# Minibinder mutations against a GNAT family N-acetyltransferase

The target is a GNAT family N-acetyltransferase from Bacteroidota.

Target sequence: MIRPYAAKDKPETIALLRQNTPAYFDPSEEADFNHYLDVEREDYFVYEEEGRIVGAGGINYFPKEKTARISWDMVDPAMQGKGIGKKLTQFRIDHILKDPRIAFIVVRTSQLAYAFYEKMGFEVISIEQDYWAKNYHLYLMQMPVIQSK

Starting binder: NNHEDLSPEERFEKFKEAMEVLNALQAEYYEKLQERAEKKGFSEEEKEEWIRILLRGYIRLFLRLLEALLQ

Modelled complex:
């Protein structure tokens, strides 16, 4: 079940990040995520199953640019292959669709994960070589949210 | 935005105009992508995949936005 993140969830959510480190996050990103949860967070969601947080992901809004960015996506490695990432991504897309200020959804990812987001309706709009690390490129992806009213 | 009442003929003519623009833009973009890939020192396989991914996204986004505009 997907629900809004609450402050009481922080220890378990940090633990989820650690389960994905170093495979998906650099150890230095824990401080960045700690800061994000306390200061930068707007809409953050957790996927809860049997009383445990097994997935998480957020949205930040930039309405002057008509853009929403999804970020800090993580899934318990033991729960991979069960569609949790897809459900979290689709849930956030649906949530953003309710906001009339937004025309584009963006995500910043790598050559390792871009295909997942492409299947969700995002398209690669730029690639920056060696952005995250040598041989790990930034794939900036965008999905138009077109409202025909 | 206020052109919901375009006739089928008007929609088709606007579509044709947009496709001519897309063809020119994608050709120019393709050449720029080749230049960038050569500067980065990609292998031929990396260059081809890099160009394919970016050009695919460019065309798909253009077509999605065009479809929405002409509804």
């Amino acid at each position: 079940m997907i629900r809004p993140y609450a402050a009481k969830d922080k220890p378990e959510t940090i633990a989820l990040l650690r389960q994905n480190t170093p495979a998906y996050f650099d150890p230095s990103e824990e401080a960045d995520f700690n800061h994000y949860l306390d200061v930068e967070r707007e809409d953050y969601f957790v996927y809860e199953e049997e009383g445990r947080i097994v997935g998480a992901g957020g949205i930040n809004y930039f309405p002057k640019e008509k853009t929403a960015r999804i970020s800090w996506d993580m899934v318990d490695p033991a729960m991979q292959g069960k569609g949790i990432g897809k459900k979290l991504t689709q849930f956030r897309i649906d949530h953003i669709l309710k906001d009339p200020r937004i025309a584009f959804i963006v995500v910043r990812t790598s050559q390792l994960a871009y295909a997942f987001y492409e299947k969700m309706g995002f398209e690669v709009i730029s690639i920056e070589q060696d952005y995250w690390a040598k041989n790990y490129h930034l794939y900036l992806m965008q999905m138009p949210v077109i409202q025909s009213k | 935005n206020n052109h919901e009442d375009l006739s089928p003929e008007e929609r088709f003519e606007k579509f044709k105009e947009a496709m001519e623009v897309l063809n020119a833009l994608q050709a120019e973009y393709y050449e720029k992508l080749q230049e960038r890939a050569e500067k980065k020192g990609f292998s031929e396989e990396e260059k081809e995949e890099w160009i394919r991914i970016l050009l695919r996204g460019y065309i798909r986004l253009f077509l999605r936005l065009l479809e929405a505009l002409l509804q």

Every structure and effect described here comes from computational prediction, not from measurement.

## G57Y

What does tyrosine do in place of G57, in the binder's second helix?

Result: G57Y is a predicted loss against the starting design, which remains the reference, meaning the best design so far. Neither version has a reliable placement on the target, so contacts cannot explain the difference.

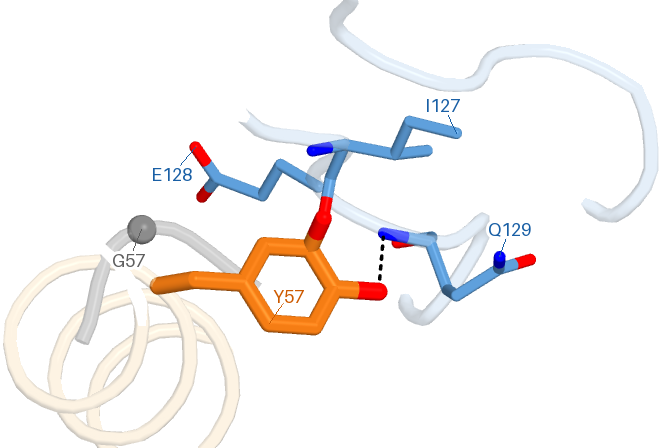
G57Y near target I127, E128 and Q129, with the old side chain gray, the new one orange and target residues blue. The close-ups each come from a single predicted structure, whose polar contacts are dashed; some don't hold up in repeat predictions, and the text doesn't count them.

## Y29E

How does the binder fare with glutamate replacing Y29 in its first helix?

Result: The mutation is expected to hurt, and Y29 stays. Again the model settles on no binding arrangement for either design, leaving the cause open.

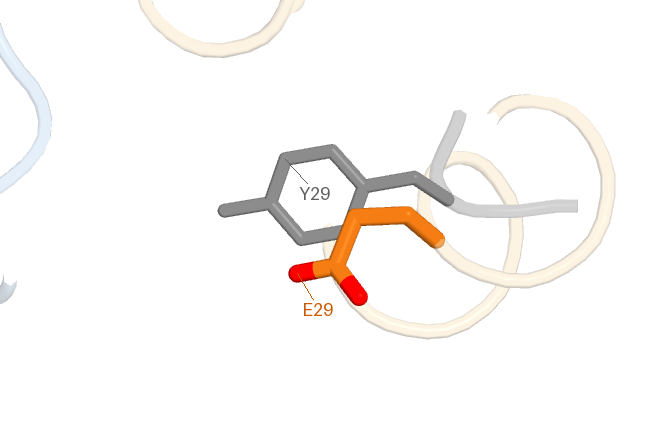
Y29E, with no target residue near enough to draw.

## R64K

Does it matter whether binder position 64, in the second helix, holds arginine or lysine?

Result: R64K is expected to enhance affinity and becomes the reference. The binder now has a well-defined placement, in which K64 forms a salt bridge with target E123, hydrogen-bonds to the backbone of target G121 and rests against target P144. Both side chains are positive, so lysine's smaller tip may simply fit this spot better.

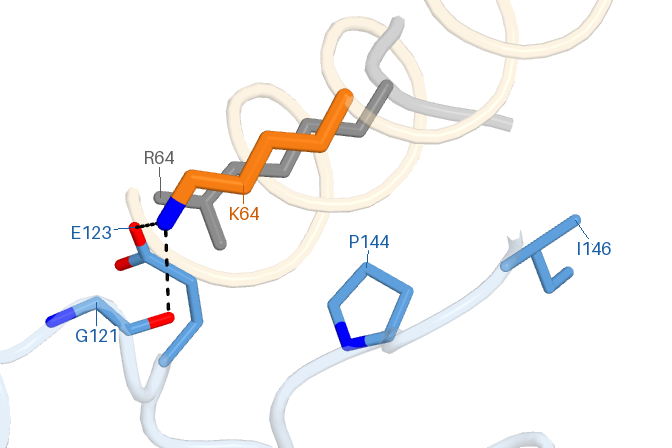
R64K among target G121, E123, P144 and I146.

## A68V

What happens when A68, near the end of the binder's second helix, becomes valine?

Result: Predicted affinity is about the same, so alanine stays. A68 only grazes target I146, whereas valine sits against it, but the fuller hydrophobic contact brings no evident benefit.

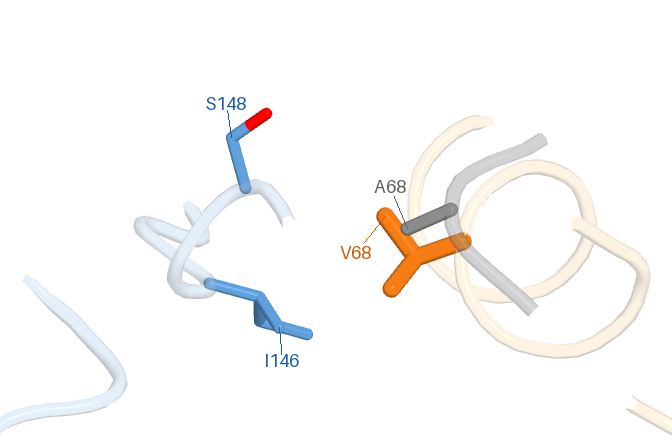
A68V beside target I146 and S148.

## A68G

And if the same alanine becomes glycine?

Result: This is a large predicted loss. The light touch on target I146 gives way to a complex with no dependable arrangement. So small a contact seems unlikely to account for that, and glycine's flexibility may instead weaken the helix.

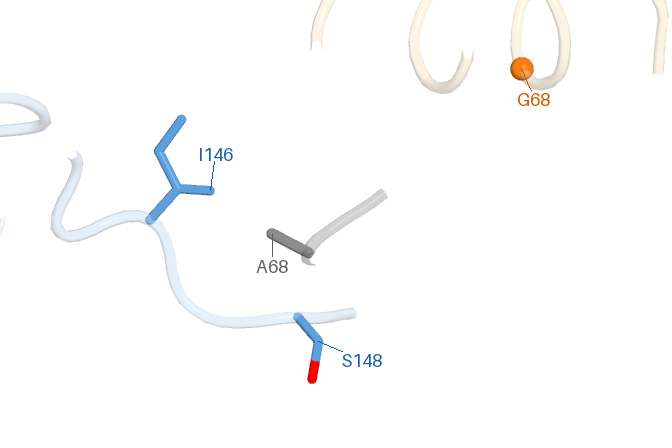
A68G beside target I146 and S148.

## I53L

What follows from exchanging I53, in the binder's second helix, for its isomer leucine?

Result: I53L is expected to reduce affinity sharply. Isoleucine nestles against target V124, I127 and Y139, while the mutant cannot be placed with confidence. Size and hydrophobicity hardly change, which suggests that this patch is sensitive to where the side chain branches.

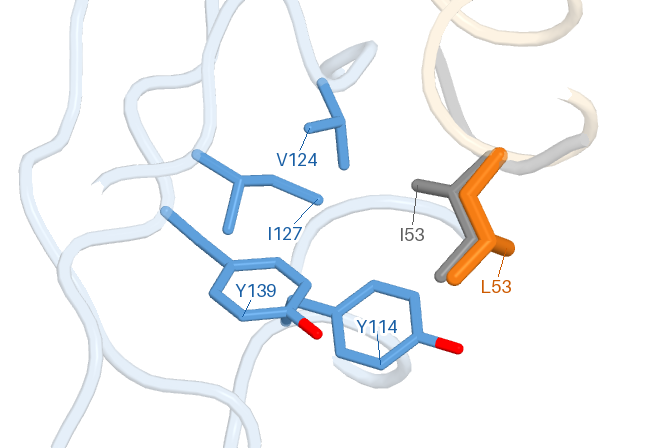
I53L with target Y114, V124, I127 and Y139.

## E49Q

How does the binder respond when E49, in its second helix, becomes neutral glutamine?

Result: The predicted loss is large, and the mutant's position on the target becomes uncertain. E49 has no consistent target partner in the reference, so direct contacts do not explain this. Its charge might matter within the binder itself.

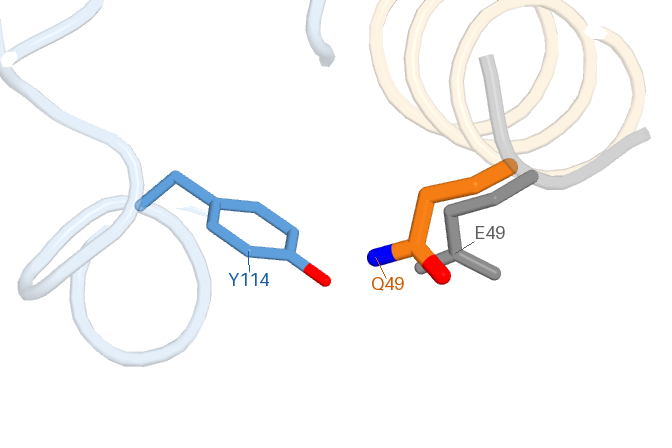
E49Q near target Y114.

## R60K

What does lysine do in place of R60, in the binder's second helix?

Result: R60K is expected to hurt badly. Arginine forms salt bridges with target E118 and E123, and with lysine no clear binding arrangement remains. In this reference, arginine's broad charged group may span the two acids in a way lysine cannot.

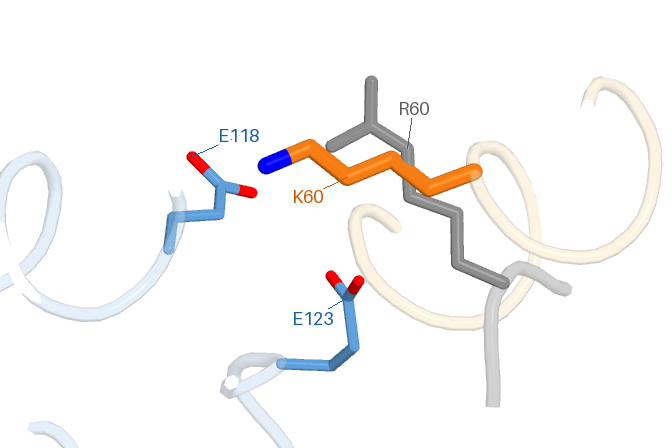
R60K with target E118 and E123.

## W50R

What if arginine replaces W50, early in the binder's second helix?

Result: A large predicted gain makes R64K+W50R the reference. Tryptophan lies against target I127, whereas arginine hydrogen-bonds to that residue's backbone, plausibly satisfying an exposed polar group on the strand.

The binder also shifts. Its V21 gains contact with target K66, A103 and F104, its L54 leaves target S126 and I127, and its R56 loses a salt bridge to target E118. The benefit may come from this repositioning as well as from the new bond.

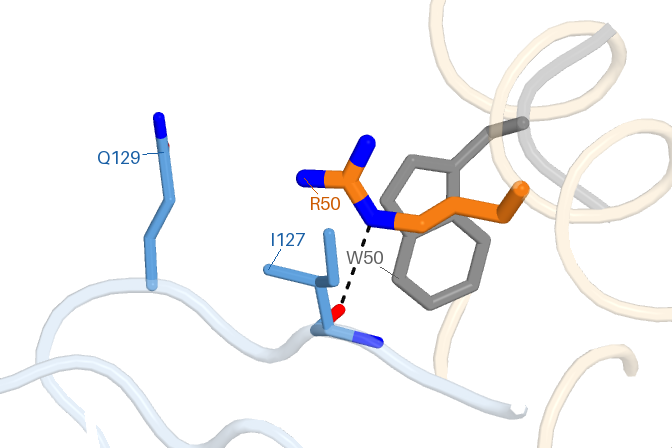
W50R beside target I127 and Q129.

## Y29I

How does isoleucine compare with Y29 in the binder's first helix?

Result: Y29I is expected to reduce affinity greatly. Tyrosine lies across target I125 and L140 and hydrogen-bonds to target Q142, while the mutant has no reliable placement. A side chain that branches next to the backbone may fit poorly here, however hydrophobic it is.

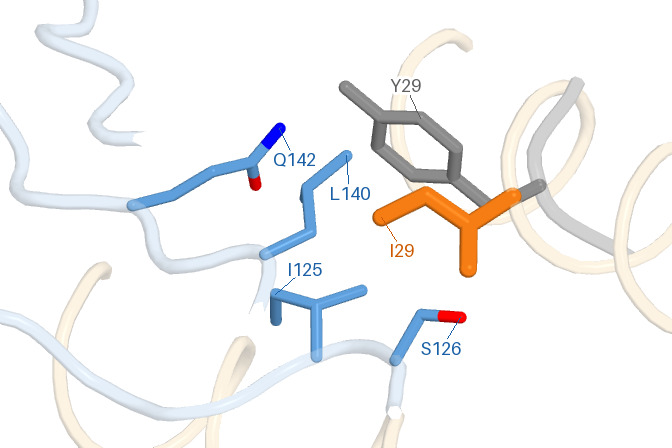
Y29I with target I125, S126, L140 and Q142.

## R60N

What is the effect of asparagine at binder position 60?

Result: Little change is predicted, and R60 is retained. Asparagine stays against target E123 and trades the salt bridge for a hydrogen bond. In the current reference R60 no longer pairs with target E118, which may make it easier to replace than when lysine was tried.

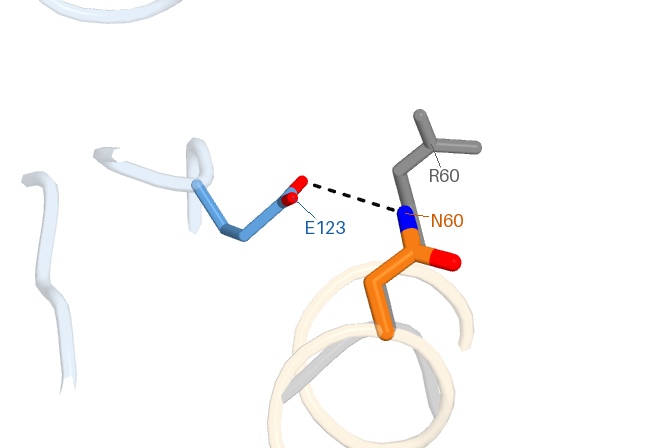
R60N beside target E123.

## A18V

What comes of enlarging A18, in the binder's first helix, to valine?

Result: The mutation is predicted to be roughly neutral and is not carried forward. Valine turns a glancing contact with target F104 into a firmer one, and binder Y29 adds packing against target Q142, with no apparent net advantage.

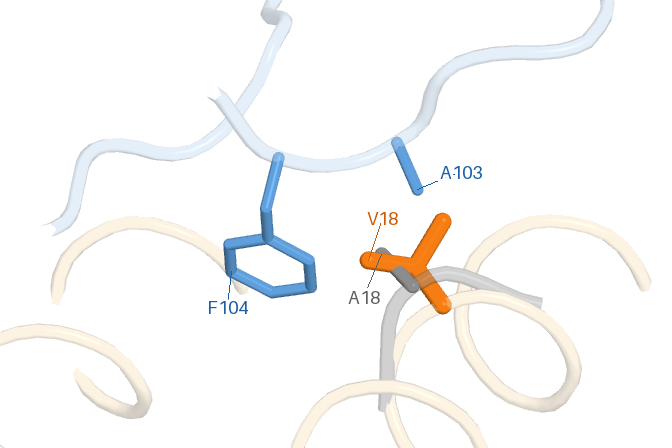
A18V near target A103 and F104.

## Y29E on R64K+W50R

How does glutamate at binder position 29 fare with K64 and R50 in place?

Result: Here Y29E is expected to help, and it joins the reference. Glutamate keeps the contacts with target I125 and L140, presumably through the carbon part of its side chain, but the hydrogen bond to target Q142 is gone. These contacts do not explain the gain. The same mutation is a predicted loss in the starting design, so its effect depends on the rest of the binder.

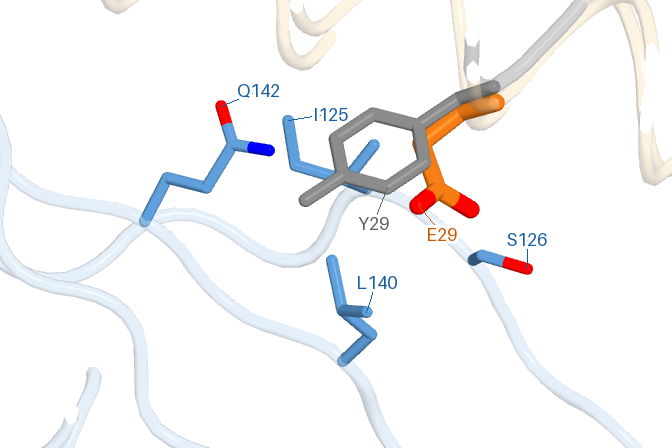
Y29E with target I125, S126, L140 and Q142.

## A68L

What does leucine do in place of binder A68?

Result: Expected affinity is essentially unchanged, and alanine remains. Leucine extends the contact from target I146 to P144 and S148. Elsewhere, binder E4 gains a backbone hydrogen bond with target Q147, and binder L6 meets target Q147 and K149. As with valine, more contact does not translate into a predicted gain.

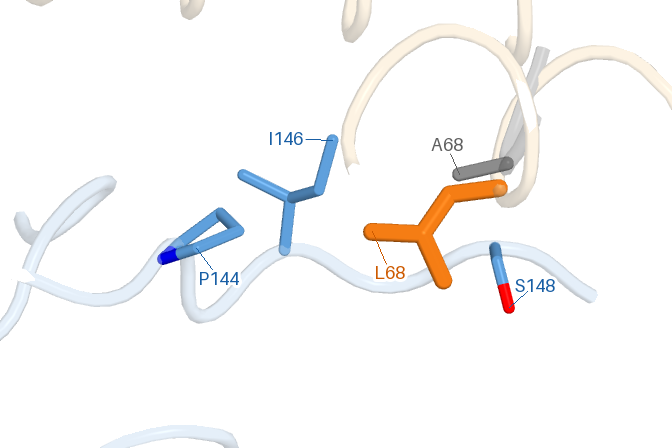
A68L with target P144, I146 and S148.

## L22H

What happens when L22, in the binder's first helix, becomes histidine?

Result: The prediction is about level with the reference, which keeps leucine. Both side chains lean on target F104, suggesting that histidine's ring can stand in for leucine against this aromatic surface.

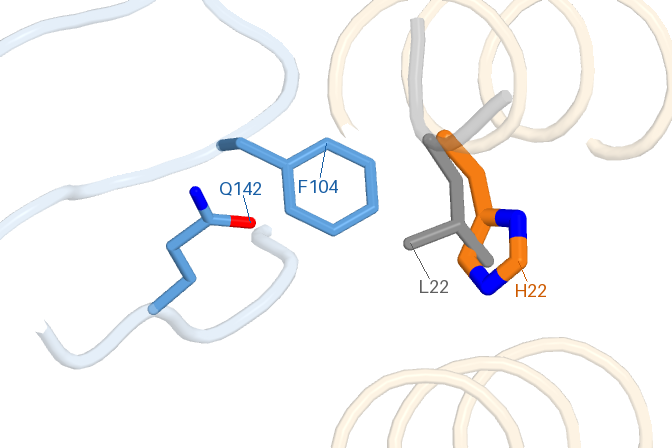
L22H near target F104 and Q142.

## L65E

How does glutamate fare in place of L65, in the binder's second helix?

Result: L65E brings a large predicted loss. Leucine fits against target F104 and P144, and the mutant has no well-defined placement. Burying a charge against these nonpolar residues is probably costly.

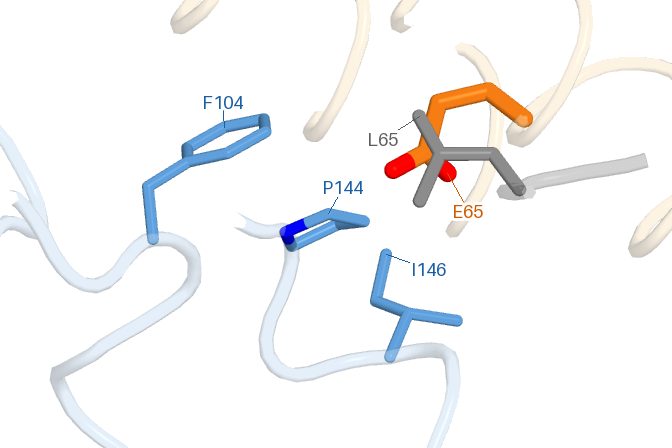
L65E with target F104, P144 and I146.

## What the predictions favor

The best design overall is Y29E+W50R+R64K, a large predicted gain over the start with a confidently modelled interface.

Final binder: NNHEDLSPEERFEKFKEAMEVLNALQAEEYEKLQERAEKKGFSEEEKEERIRILLRGYIRLFLKLLEALLQ

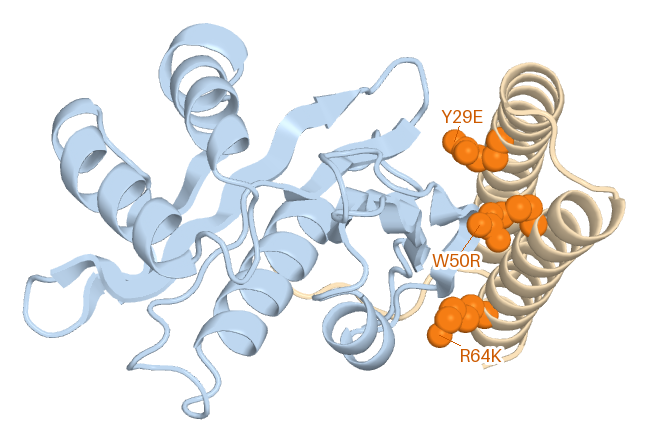
The final complex, with the target pale blue, the binder pale orange and side chains that differ from the start as orange spheres.

The predictions favor two helices presenting hydrophobic side chains to the target's strands and nearby loops. Binder V21, L22, L25, L61 and L65 gather around target F104, and binder I53 meets target I127. Polar groups complete the interface: binder K64 and R60 pair with target E123, binder R36 pairs with target E128, and binder R50 bonds to the backbone of target I127.

On the binder, the preferred residues are lysine at 64, arginine at 50 and, with those present, glutamate at 29 against target I125 and L140. Valine at 18, histidine at 22, asparagine at 60 and valine or leucine at 68 are tolerated without predicted benefit. In the backgrounds tried, the changes to avoid are glutamate at 65, glycine at 68, leucine at 53, isoleucine at 29, lysine at 60, glutamine at 49 and tyrosine at 57.